# Computational notebook: a nanobody against a bacterial nitrile reductase

Target, NADPH-dependent 7-cyano-7-deazaguanine reductase from unclassified Elusimicrobiota (possibly one domain of it): MTNDEKSKLSRKGLDVRLPEMDVFPNLFPGYRVTLSVPEYTSLCPKTGQPDFGTLTLAYVPGRWCVELKSFKLYIHAYRNVGISYENAVNRVLRDFVRACRPKWACLKGEFTPRGGIRSVVEAESGRRPKGFTRRSEVL

Starting binder, a nanobody: QVQLVESGGGLVQAEGSLRLSCLVSGDIPELYSMGWYRQAPGKQREFVARIYPDGYTNYADSVRGRFTISKDNSKKTLYLQMGSLQPEDTAVYYCRLRSFKDYWGQGTQVTVSS

Predicted starting complex, target first:
Amino acid sequence: MTNDEKSKLSRKGLDVRLPEMDVFPNLFPGYRVTLSVPEYTSLCPKTGQPDFGTLTLAYVPGRWCVELKSFKLYIHAYRNVGISYENAVNRVLRDFVRACRPKWACLKGEFTPRGGIRSVVEAESGRRPKGFTRRSEVL
Amino acid sequence: QVQLVESGGGLVQAEGSLRLSCLVSGDIPELYSMGWYRQAPGKQREFVARIYPDGYTNYADSVRGRFTISKDNSKKTLYLQMGSLQPEDTAVYYCRLRSFKDYWGQGTQVTVSS
């Protein structure tokens, strides 16, 4: 693979046209929203084979909340996108922040193993809110 | 009833500029955002630019740095200043007003020749 081919591969999926996320007014302070996408699918940028994973988006709204149907359509569009796990998580977070302007947001992607390696990618935007601590799981 | 009427489309050579206008009339409900969308023949309608009531803007990556969305509240008019136009910008451009429901204009044709 030439250097030019490696460069194009590293950027794959970042400029693909995707549906816009819509928003609606947030009327309350002091809460967090968690959206789980258990059946995320995109395409391996090298092979074109399907990649699978779970995306978990958590955010503290500012003025706007994301409209859920538009978020679903945005995420579903990735099934036709050749994109790395790293680029997918970072692009989803970037596009969400641009649309919604949350006070804080974090996106975690947990991907089905490929070649014996399981990937977890996390990205964060804004200041982590004080006082929002996830309790330990009850086992 | 809210009505949106686009104007300012036309034929322009590559690297040229155009300014689109969208006149809003009627009783405007609680405004979430206003924006521009475009649809080329045989393609899906795509987002171009959005402006929020507080003046914050967002752009599609394909037009970021070349297009500028703005509004004039006194004239009830939304603008799209399009610069460095390329043939791939050829489309029908639609104005959108987002509230609890969507309002769309009829569109204005932009054609960029090489």

Numbering simply counts along each chain as shown, so nanobody positions do not follow an antibody scheme. The structures here are computed, and so is the direction of every binding change; no measurement has confirmed either.

## The site and the starting pose

The site on the target combines three surfaces. Phe24, Pro25 and Trp64 form a largely nonpolar patch, joined by Val23. Glu20 and Asp22 make a nearby loop acidic. Arg91, Arg94, Arg98 and Arg101 bring positive charge, with Arg63 beside Trp64.

In the starting pose, the nanobody's Tyr32 (CDR1) covers the nonpolar patch. In CDR2, Arg50 pairs with target Glu20, Tyr52 reaches Trp64, Asp54 pairs with Arg101, and Tyr56 meets Arg98 and Arg101. Arg96 in CDR3 forms salt bridges with Glu20 and Asp22. The framework helps too: Glu46 pairs with target Arg17, and Asp61 with Arg94 and Arg98.

## CDR1 and CDR2 across Trp64 and the arginines

The first candidate combines p.Tyr32Arg and p.Tyr52Asn. The pair is predicted to be strongly damaging, and the starting design remains the current lead. Tyr32 lies against target Phe24, Pro25 and Trp64; Tyr52 touches Trp64 and hydrogen-bonds to the backbone of Ala99. The model finds no reliable placement for the double mutant, so its new contacts cannot be read. A likely reason is that a charged and a small polar side chain replace two aromatic rings on a nonpolar patch.

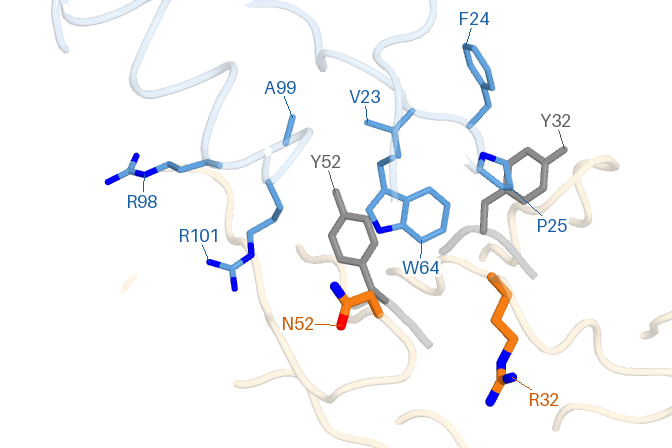
Close-up of p.Tyr32Arg and p.Tyr52Asn near target Phe24, Pro25 and Trp64, with the old side chains in gray, the new ones in orange and the target's residues in blue. Dashes in these pictures mark polar contacts in a single prediction; the description keeps to bonds found in a majority of the models.

The next candidate carries one mutation, p.Tyr56Asn, in CDR2. Predicted affinity falls far below that of the current lead, which stays unchanged. Tyr56 hydrogen-bonds to the backbone of target Arg98 and lies along Arg101. With Asn56 the modelled complex is no longer dependable. Asparagine is polar but has no ring, so it probably cannot replace tyrosine's broad contact with Arg101.

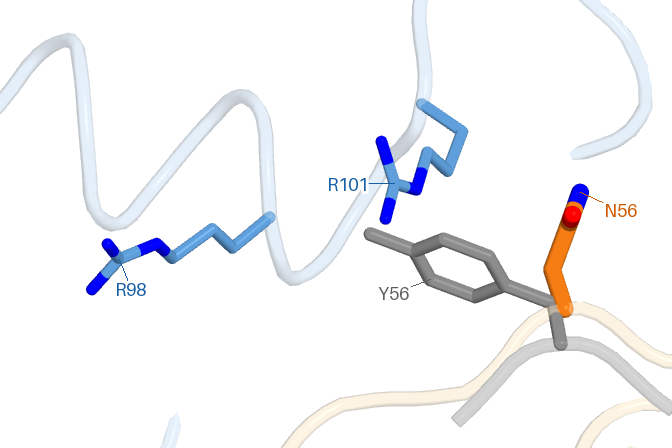
Close-up of p.Tyr56Asn with target Arg98 and Arg101.

Positions 32 and 52 change together again, now as p.Tyr32Met and p.Tyr52Trp. This candidate scores far below the current lead, which is kept. The tyrosines' contacts with the target's nonpolar patch and Ala99 are the ones at stake, and no trustworthy pose replaces them. Methionine is nonpolar but not aromatic, which may matter beside Phe24 and Trp64, although the pairing hides each mutation's share.

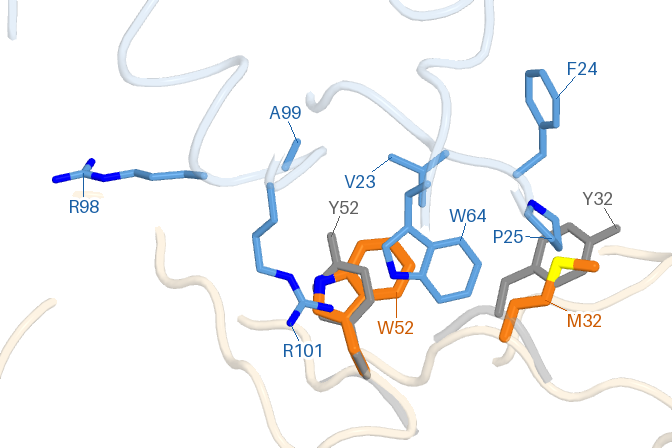
Close-up of p.Tyr32Met and p.Tyr52Trp, laid onto the earlier design's pose, with target Phe24, Pro25, Trp64 and Ala99.

Another candidate joins p.Tyr56Arg in CDR2 to p.Arg96Thr in CDR3. The combination is predicted to be severely damaging, and the current lead holds. Tyr56 sits at target Arg98 and Arg101, while Arg96 forms salt bridges with Glu20 and Asp22. The variant has no settled pose. By charge alone, both changes look unfavorable: one adds a positive group beside arginines, and the other removes one from an acidic loop.

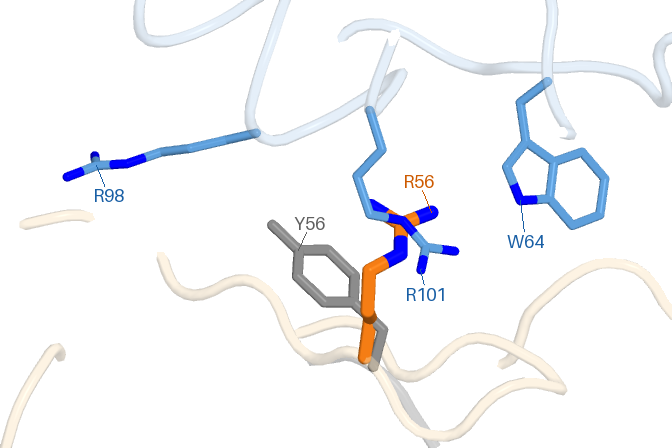
Close-up of p.Tyr56Arg, laid onto the earlier design's pose, with target Trp64, Arg98 and Arg101.

In CDR1, p.Glu30Leu and p.Tyr32Ile are introduced together. Predicted affinity is again much lower, so nothing is carried forward. Glu30 makes only slight contact with target Pro25, whereas Tyr32 covers Phe24, Pro25 and Trp64. The computed pose is too uncertain to show what Leu30 and Ile32 do. Isoleucine keeps nonpolar character but loses the ring, a plausible weakness on this patch.

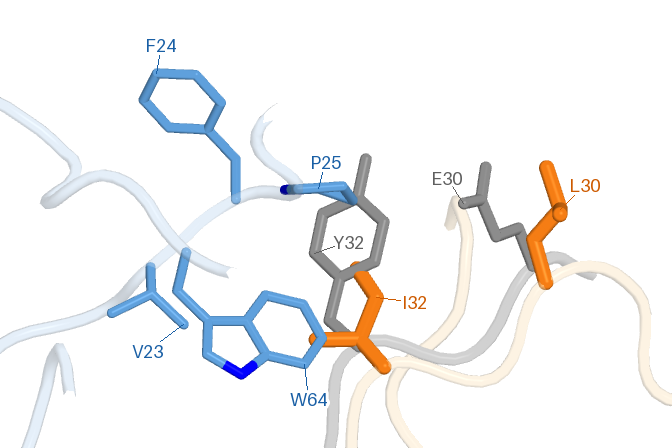
Close-up of p.Glu30Leu and p.Tyr32Ile with target Phe24, Pro25 and Trp64.

The following candidate pairs p.Tyr32Trp in CDR1 with p.Pro53Ser in CDR2. It is predicted to be advantageous, and both mutations enter the current lead. The contacts do not explain the gain. In this pose Trp32 only grazes target Trp64, Ser53 loses Pro53's light touch on Arg63 and Trp64, and Arg96 gives up its salt bridge with Glu20. Nanobody Asp61 also moves from the neighborhood of target Asp15 to that of Asp95, another like charge. Tryptophan does preserve a large aromatic surface for the patch, but the credit cannot be divided between the two mutations.

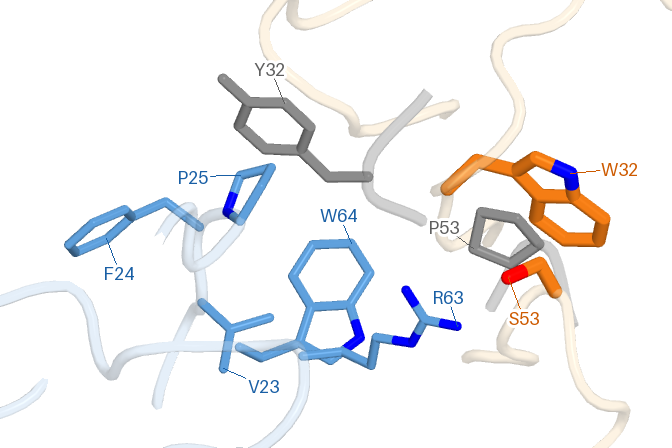
Close-up of p.Tyr32Trp and p.Pro53Ser with target Phe24, Pro25, Arg63 and Trp64.

## CDR2 and CDR3 around the acidic loop

On this new lead, p.Tyr56Trp is combined with p.Arg96Gln. The result is predicted to be highly damaging, and the lead is retained. Before the change, Tyr56 lies against target Arg101 and Arg96 pairs with Asp22. Neither replacement can be placed with confidence. Tryptophan keeps an aromatic ring but is larger and lacks tyrosine's hydroxyl, while glutamine lacks the charge that suits Asp22; either could contribute.

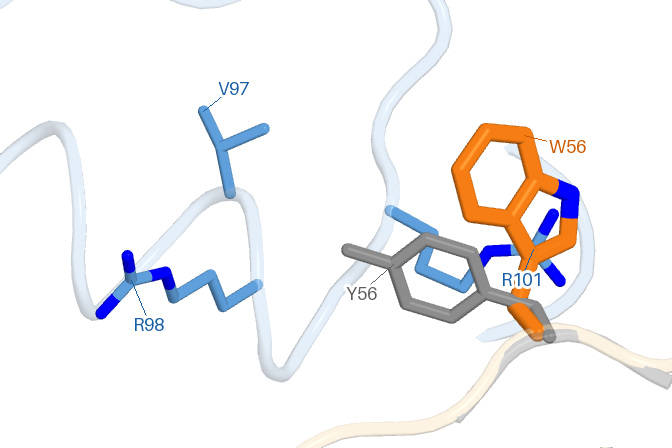
Close-up of p.Tyr56Trp, laid onto the earlier design's pose, with target Val97, Arg98 and Arg101.

A single CDR2 mutation comes next: p.Arg50Lys. Predicted affinity rises, and Lys50 joins Trp32 and Ser53 in the current lead. Arg50 already forms salt bridges with target Glu20 and Asp22; Lys50 keeps both and also lies against Glu20. Elsewhere, Tyr56 regains its hydrogen bond to the backbone of Arg98, Arg96 recovers its salt bridge with Glu20, and nanobody Arg98 settles against Asp22. Lysine probably works here because it keeps the positive charge while allowing a fuller set of neighboring contacts.

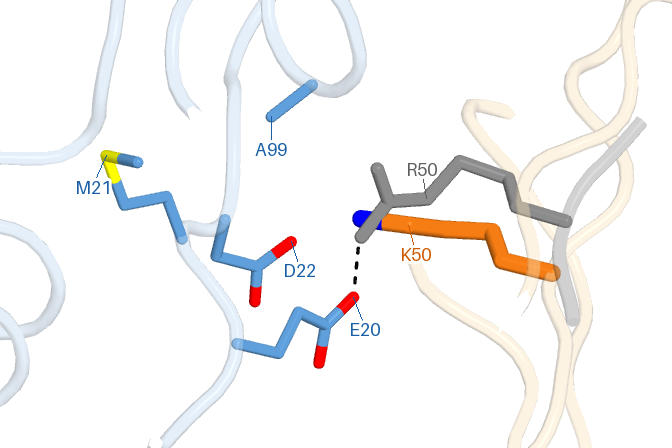
Close-up of p.Arg50Lys with target Glu20, Met21, Asp22 and Ala99.

The next candidate links p.Tyr52Trp in CDR2 with p.Arg98Tyr in CDR3. It scores far below the current lead and is not kept. Tyr52 touches target Val23 and Trp64 and hydrogen-bonds to the backbone of Ala99, while nanobody Arg98 contacts and pairs with Asp22. The model gives no firm view of the replacements. Two bulky rings may fit poorly here, one of them in place of a charged side chain beside an acid.

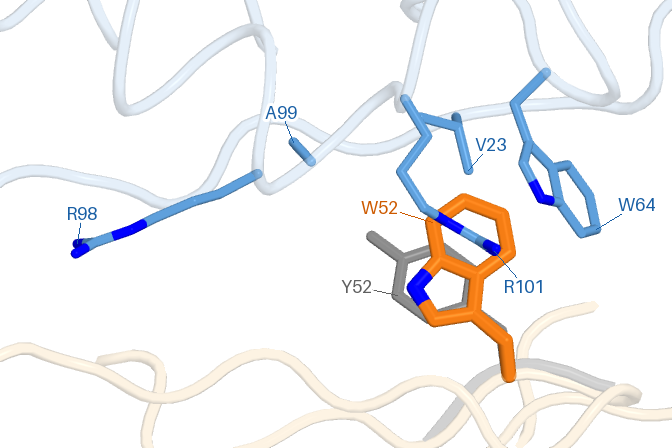
Close-up of p.Tyr52Trp, laid onto the earlier design's pose, with target Val23, Trp64, Arg98 and Ala99.

Now p.Ser53Glu is tried alone. It is predicted to be damaging, though less drastically than many other changes, and the lead keeps Ser53. Glu53 gains a salt bridge with target Arg63, where Ser53 made only light contact. However, Trp32 loses its contacts with Phe24, Pro25 and Trp64, and nanobody Leu31 moves against Pro25, Arg63 and Trp64 instead. The new charge pair probably does not repay the lost aromatic contact.

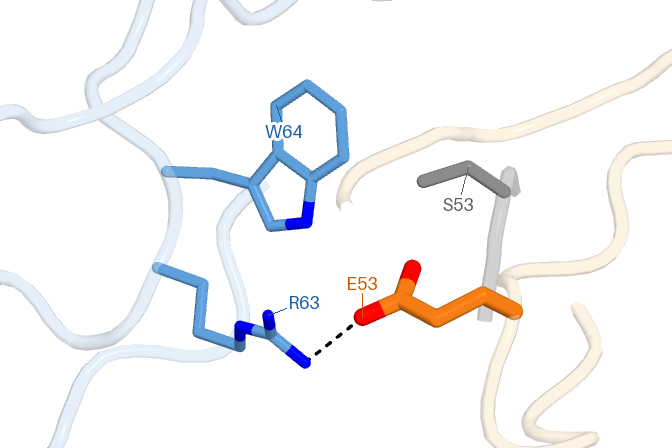
Close-up of p.Ser53Glu with target Arg63 and Trp64.

A double mutant carries p.Lys50Leu and p.Arg98Tyr. Its predicted affinity is far lower, leaving the current lead in place. Lys50 pairs with target Glu20 and Asp22, and nanobody Arg98 pairs with Asp22. No reliable arrangement emerges after the change. Replacing two positive side chains with largely nonpolar ones is a poor match for an acidic loop, though the test cannot separate them.

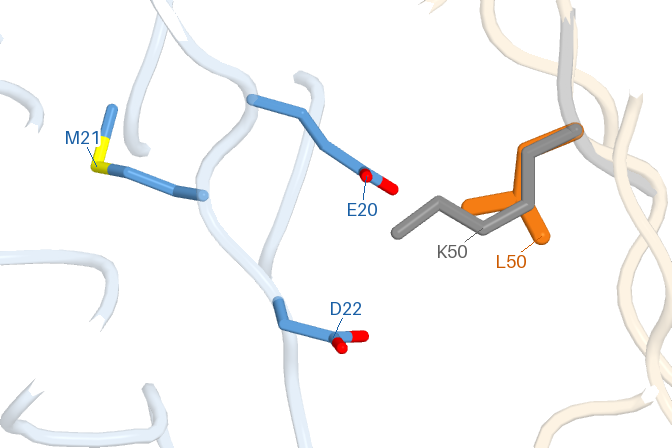
Close-up of p.Lys50Leu, laid onto the earlier design's pose, with target Glu20, Met21 and Asp22.

In CDR3, p.Arg98Phe is made on its own. This mutation is predicted to be strongly damaging, and Arg98 stays. It exchanges a side chain that contacts and pairs with target Asp22 for a nonpolar ring, and the modelled pose loses its reliability. The likely problem is a bulky, nonpolar group set beside an acidic residue.

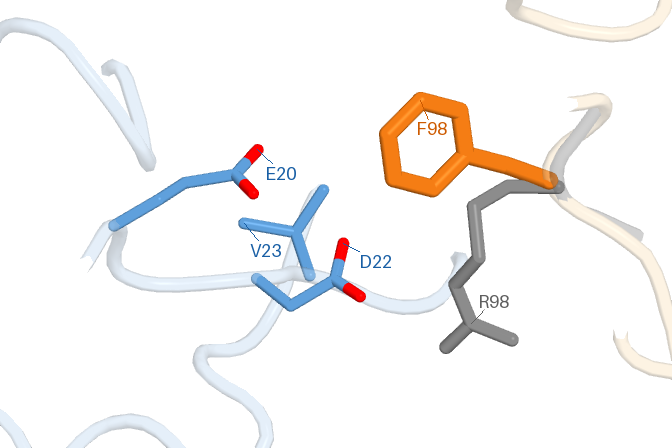
Close-up of p.Arg98Phe, laid onto the earlier design's pose, with target Glu20, Asp22 and Val23.

## CDR2 and CDR3 across the whole site

Two CDR2 mutations, p.Tyr52Thr and p.Asn58His, form the next candidate. Together they are predicted to be very damaging, and the lead is unchanged. Tyr52 serves target Val23, Trp64 and the backbone of Ala99; Asn58 lies against Arg98. What His58 does is unclear because the pose is unreliable. Threonine offers much less nonpolar surface to Val23 and Trp64, which may be part of the cause.

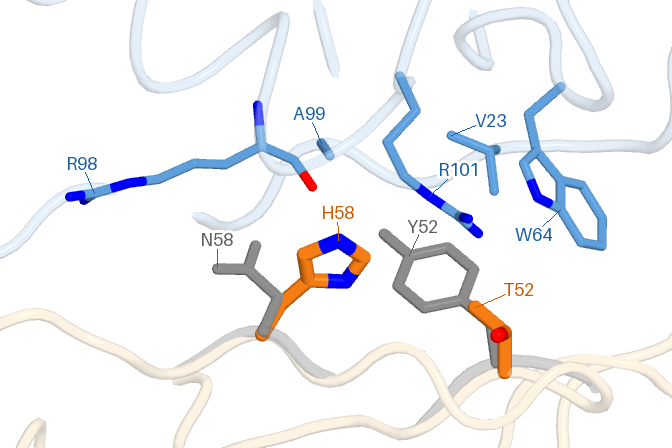
Close-up of p.Tyr52Thr and p.Asn58His with target Val23, Trp64, Arg98 and Ala99, laid onto the earlier design's pose.

One CDR2 position over from Ser53, p.Asp54Tyr is tested alone. Predicted affinity drops sharply, so Asp54 remains. In the current lead this aspartate forms salt bridges with target Arg63 and Arg101. Tyrosine carries no negative charge to answer those arginines, and the computed complex becomes uncertain.

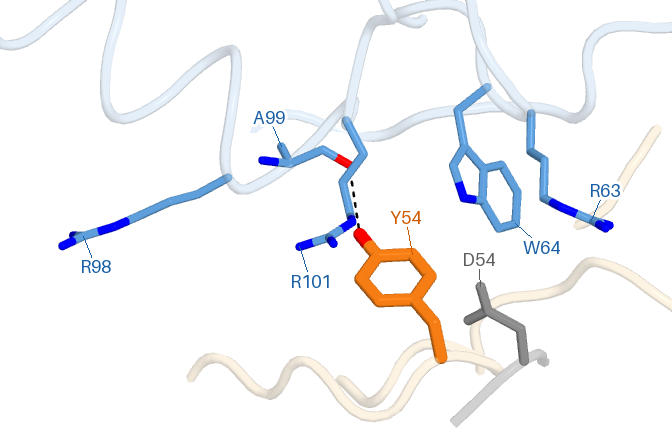
Close-up of p.Asp54Tyr with target Arg63, Trp64 and Arg101.

The mutation p.Tyr52Leu now appears without a partner. It is predicted to be tolerated, scoring about level with the current lead, which is not replaced. Leu52 still touches target Val23 and Trp64 but loses the hydrogen bond to the backbone of Ala99. Around it, Asp54 gains a hydrogen bond to and contact with Trp64, and Lys50 swaps its Asp22 salt bridge for a hydrogen bond to the backbone of Met21. Tyr37 loses its contacts with Glu20. Retained nonpolar contact probably helps offset the losses.

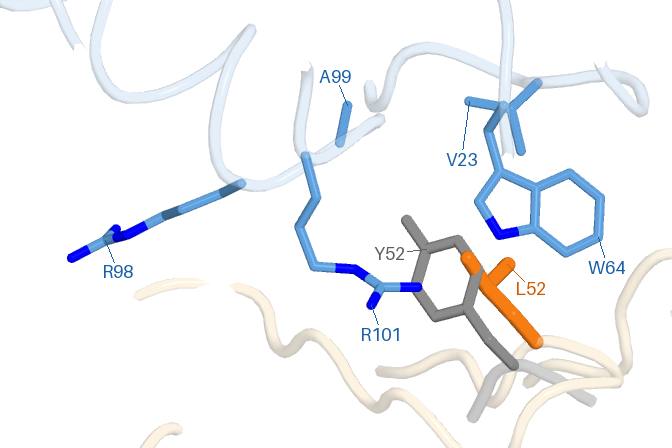
Close-up of p.Tyr52Leu with target Val23, Trp64 and Ala99.

Next, p.Ser53Tyr is paired with p.Tyr56Gln. The candidate is predicted to be far weaker than the current lead and is set aside. Ser53 barely meets target Arg63 and Trp64, whereas Tyr56 hydrogen-bonds to the backbone of Arg98 and lies against Arg101. No sound pose is available for the pair. Glutamine has no ring to offer Arg101, a likely handicap, but Tyr53 may also contribute.

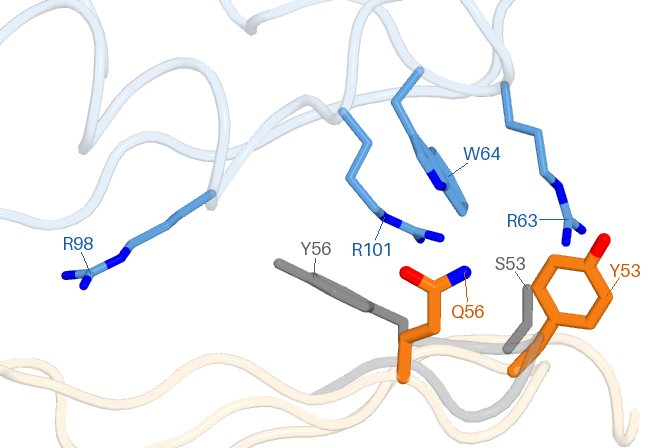
Close-up of p.Ser53Tyr and p.Tyr56Gln, laid onto the earlier design's pose, with target Arg63, Trp64, Arg98 and Arg101.

The notebook returns to CDR3 with p.Arg98Asn alone. Predicted affinity is essentially unchanged, so the mutation is tolerated but not adopted. Asn98 gives up the salt bridge with target Asp22 and makes only faint contact with Val23. Lys50 also loses its Asp22 pairing but gains a hydrogen bond to the backbone of Met21; Asn58 gains one to Glu20, while Tyr37 loses its contacts there. A small polar residue seems compatible with this edge, and the new hydrogen bonds may balance the lost charge pairs.

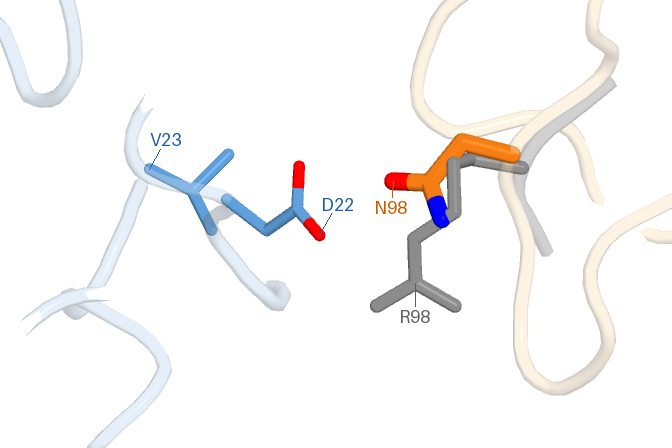
Close-up of p.Arg98Asn with target Asp22 and Val23.

## The final design

The current lead is now the final design, carrying p.Tyr32Trp, p.Pro53Ser and p.Arg50Lys. Its predicted affinity is far higher than that of the starting nanobody, and its modelled interface is confident. Whether it binds in reality remains unknown.

Final binder: QVQLVESGGGLVQAEGSLRLSCLVSGDIPELWSMGWYRQAPGKQREFVAKIYSDGYTNYADSVRGRFTISKDNSKKTLYLQMGSLQPEDTAVYYCRLRSFKDYWGQGTQVTVSS

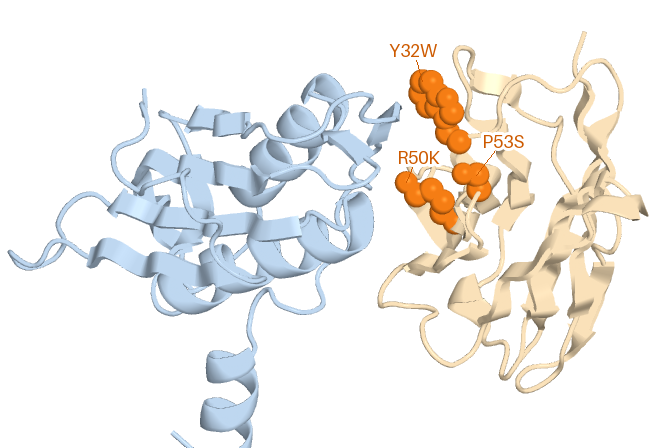
The whole final complex, with the target in pale blue, the binder in pale orange and the side chains that differ from the start as orange spheres.

## What this target wants from a binder

The predictions favor a large aromatic side chain at nanobody position 32, facing target Phe24, Pro25 and Trp64. Tryptophan is the favored choice, although it arrived with Ser53; arginine, methionine and isoleucine all fared badly, each alongside another mutation. Position 52 needs nonpolar contact with Val23 and Trp64. Tyrosine and leucine both serve, so the hydrogen bond to Ala99 appears dispensable, while asparagine, threonine and tryptophan failed only in combinations.

Against the acidic loop, position 50 favors a positive side chain, with lysine predicted to be better than arginine. Arg96 also suits Glu20 and Asp22, but its replacements were never tested alone. Position 98 is more permissive: arginine and asparagine score alike, whereas phenylalanine is strongly disfavored, so bulky nonpolar groups are best avoided there.

Toward the target's arginines, Asp54 supplies a valuable negative charge. Tyr56 is the safest choice at its position: asparagine alone is strongly damaging in prediction, and arginine, tryptophan and glutamine also fail in pairs. At position 53, the small serine is preferred to glutamate, a reminder that an added salt bridge can cost more than it gives when it disturbs the aromatic contact next door.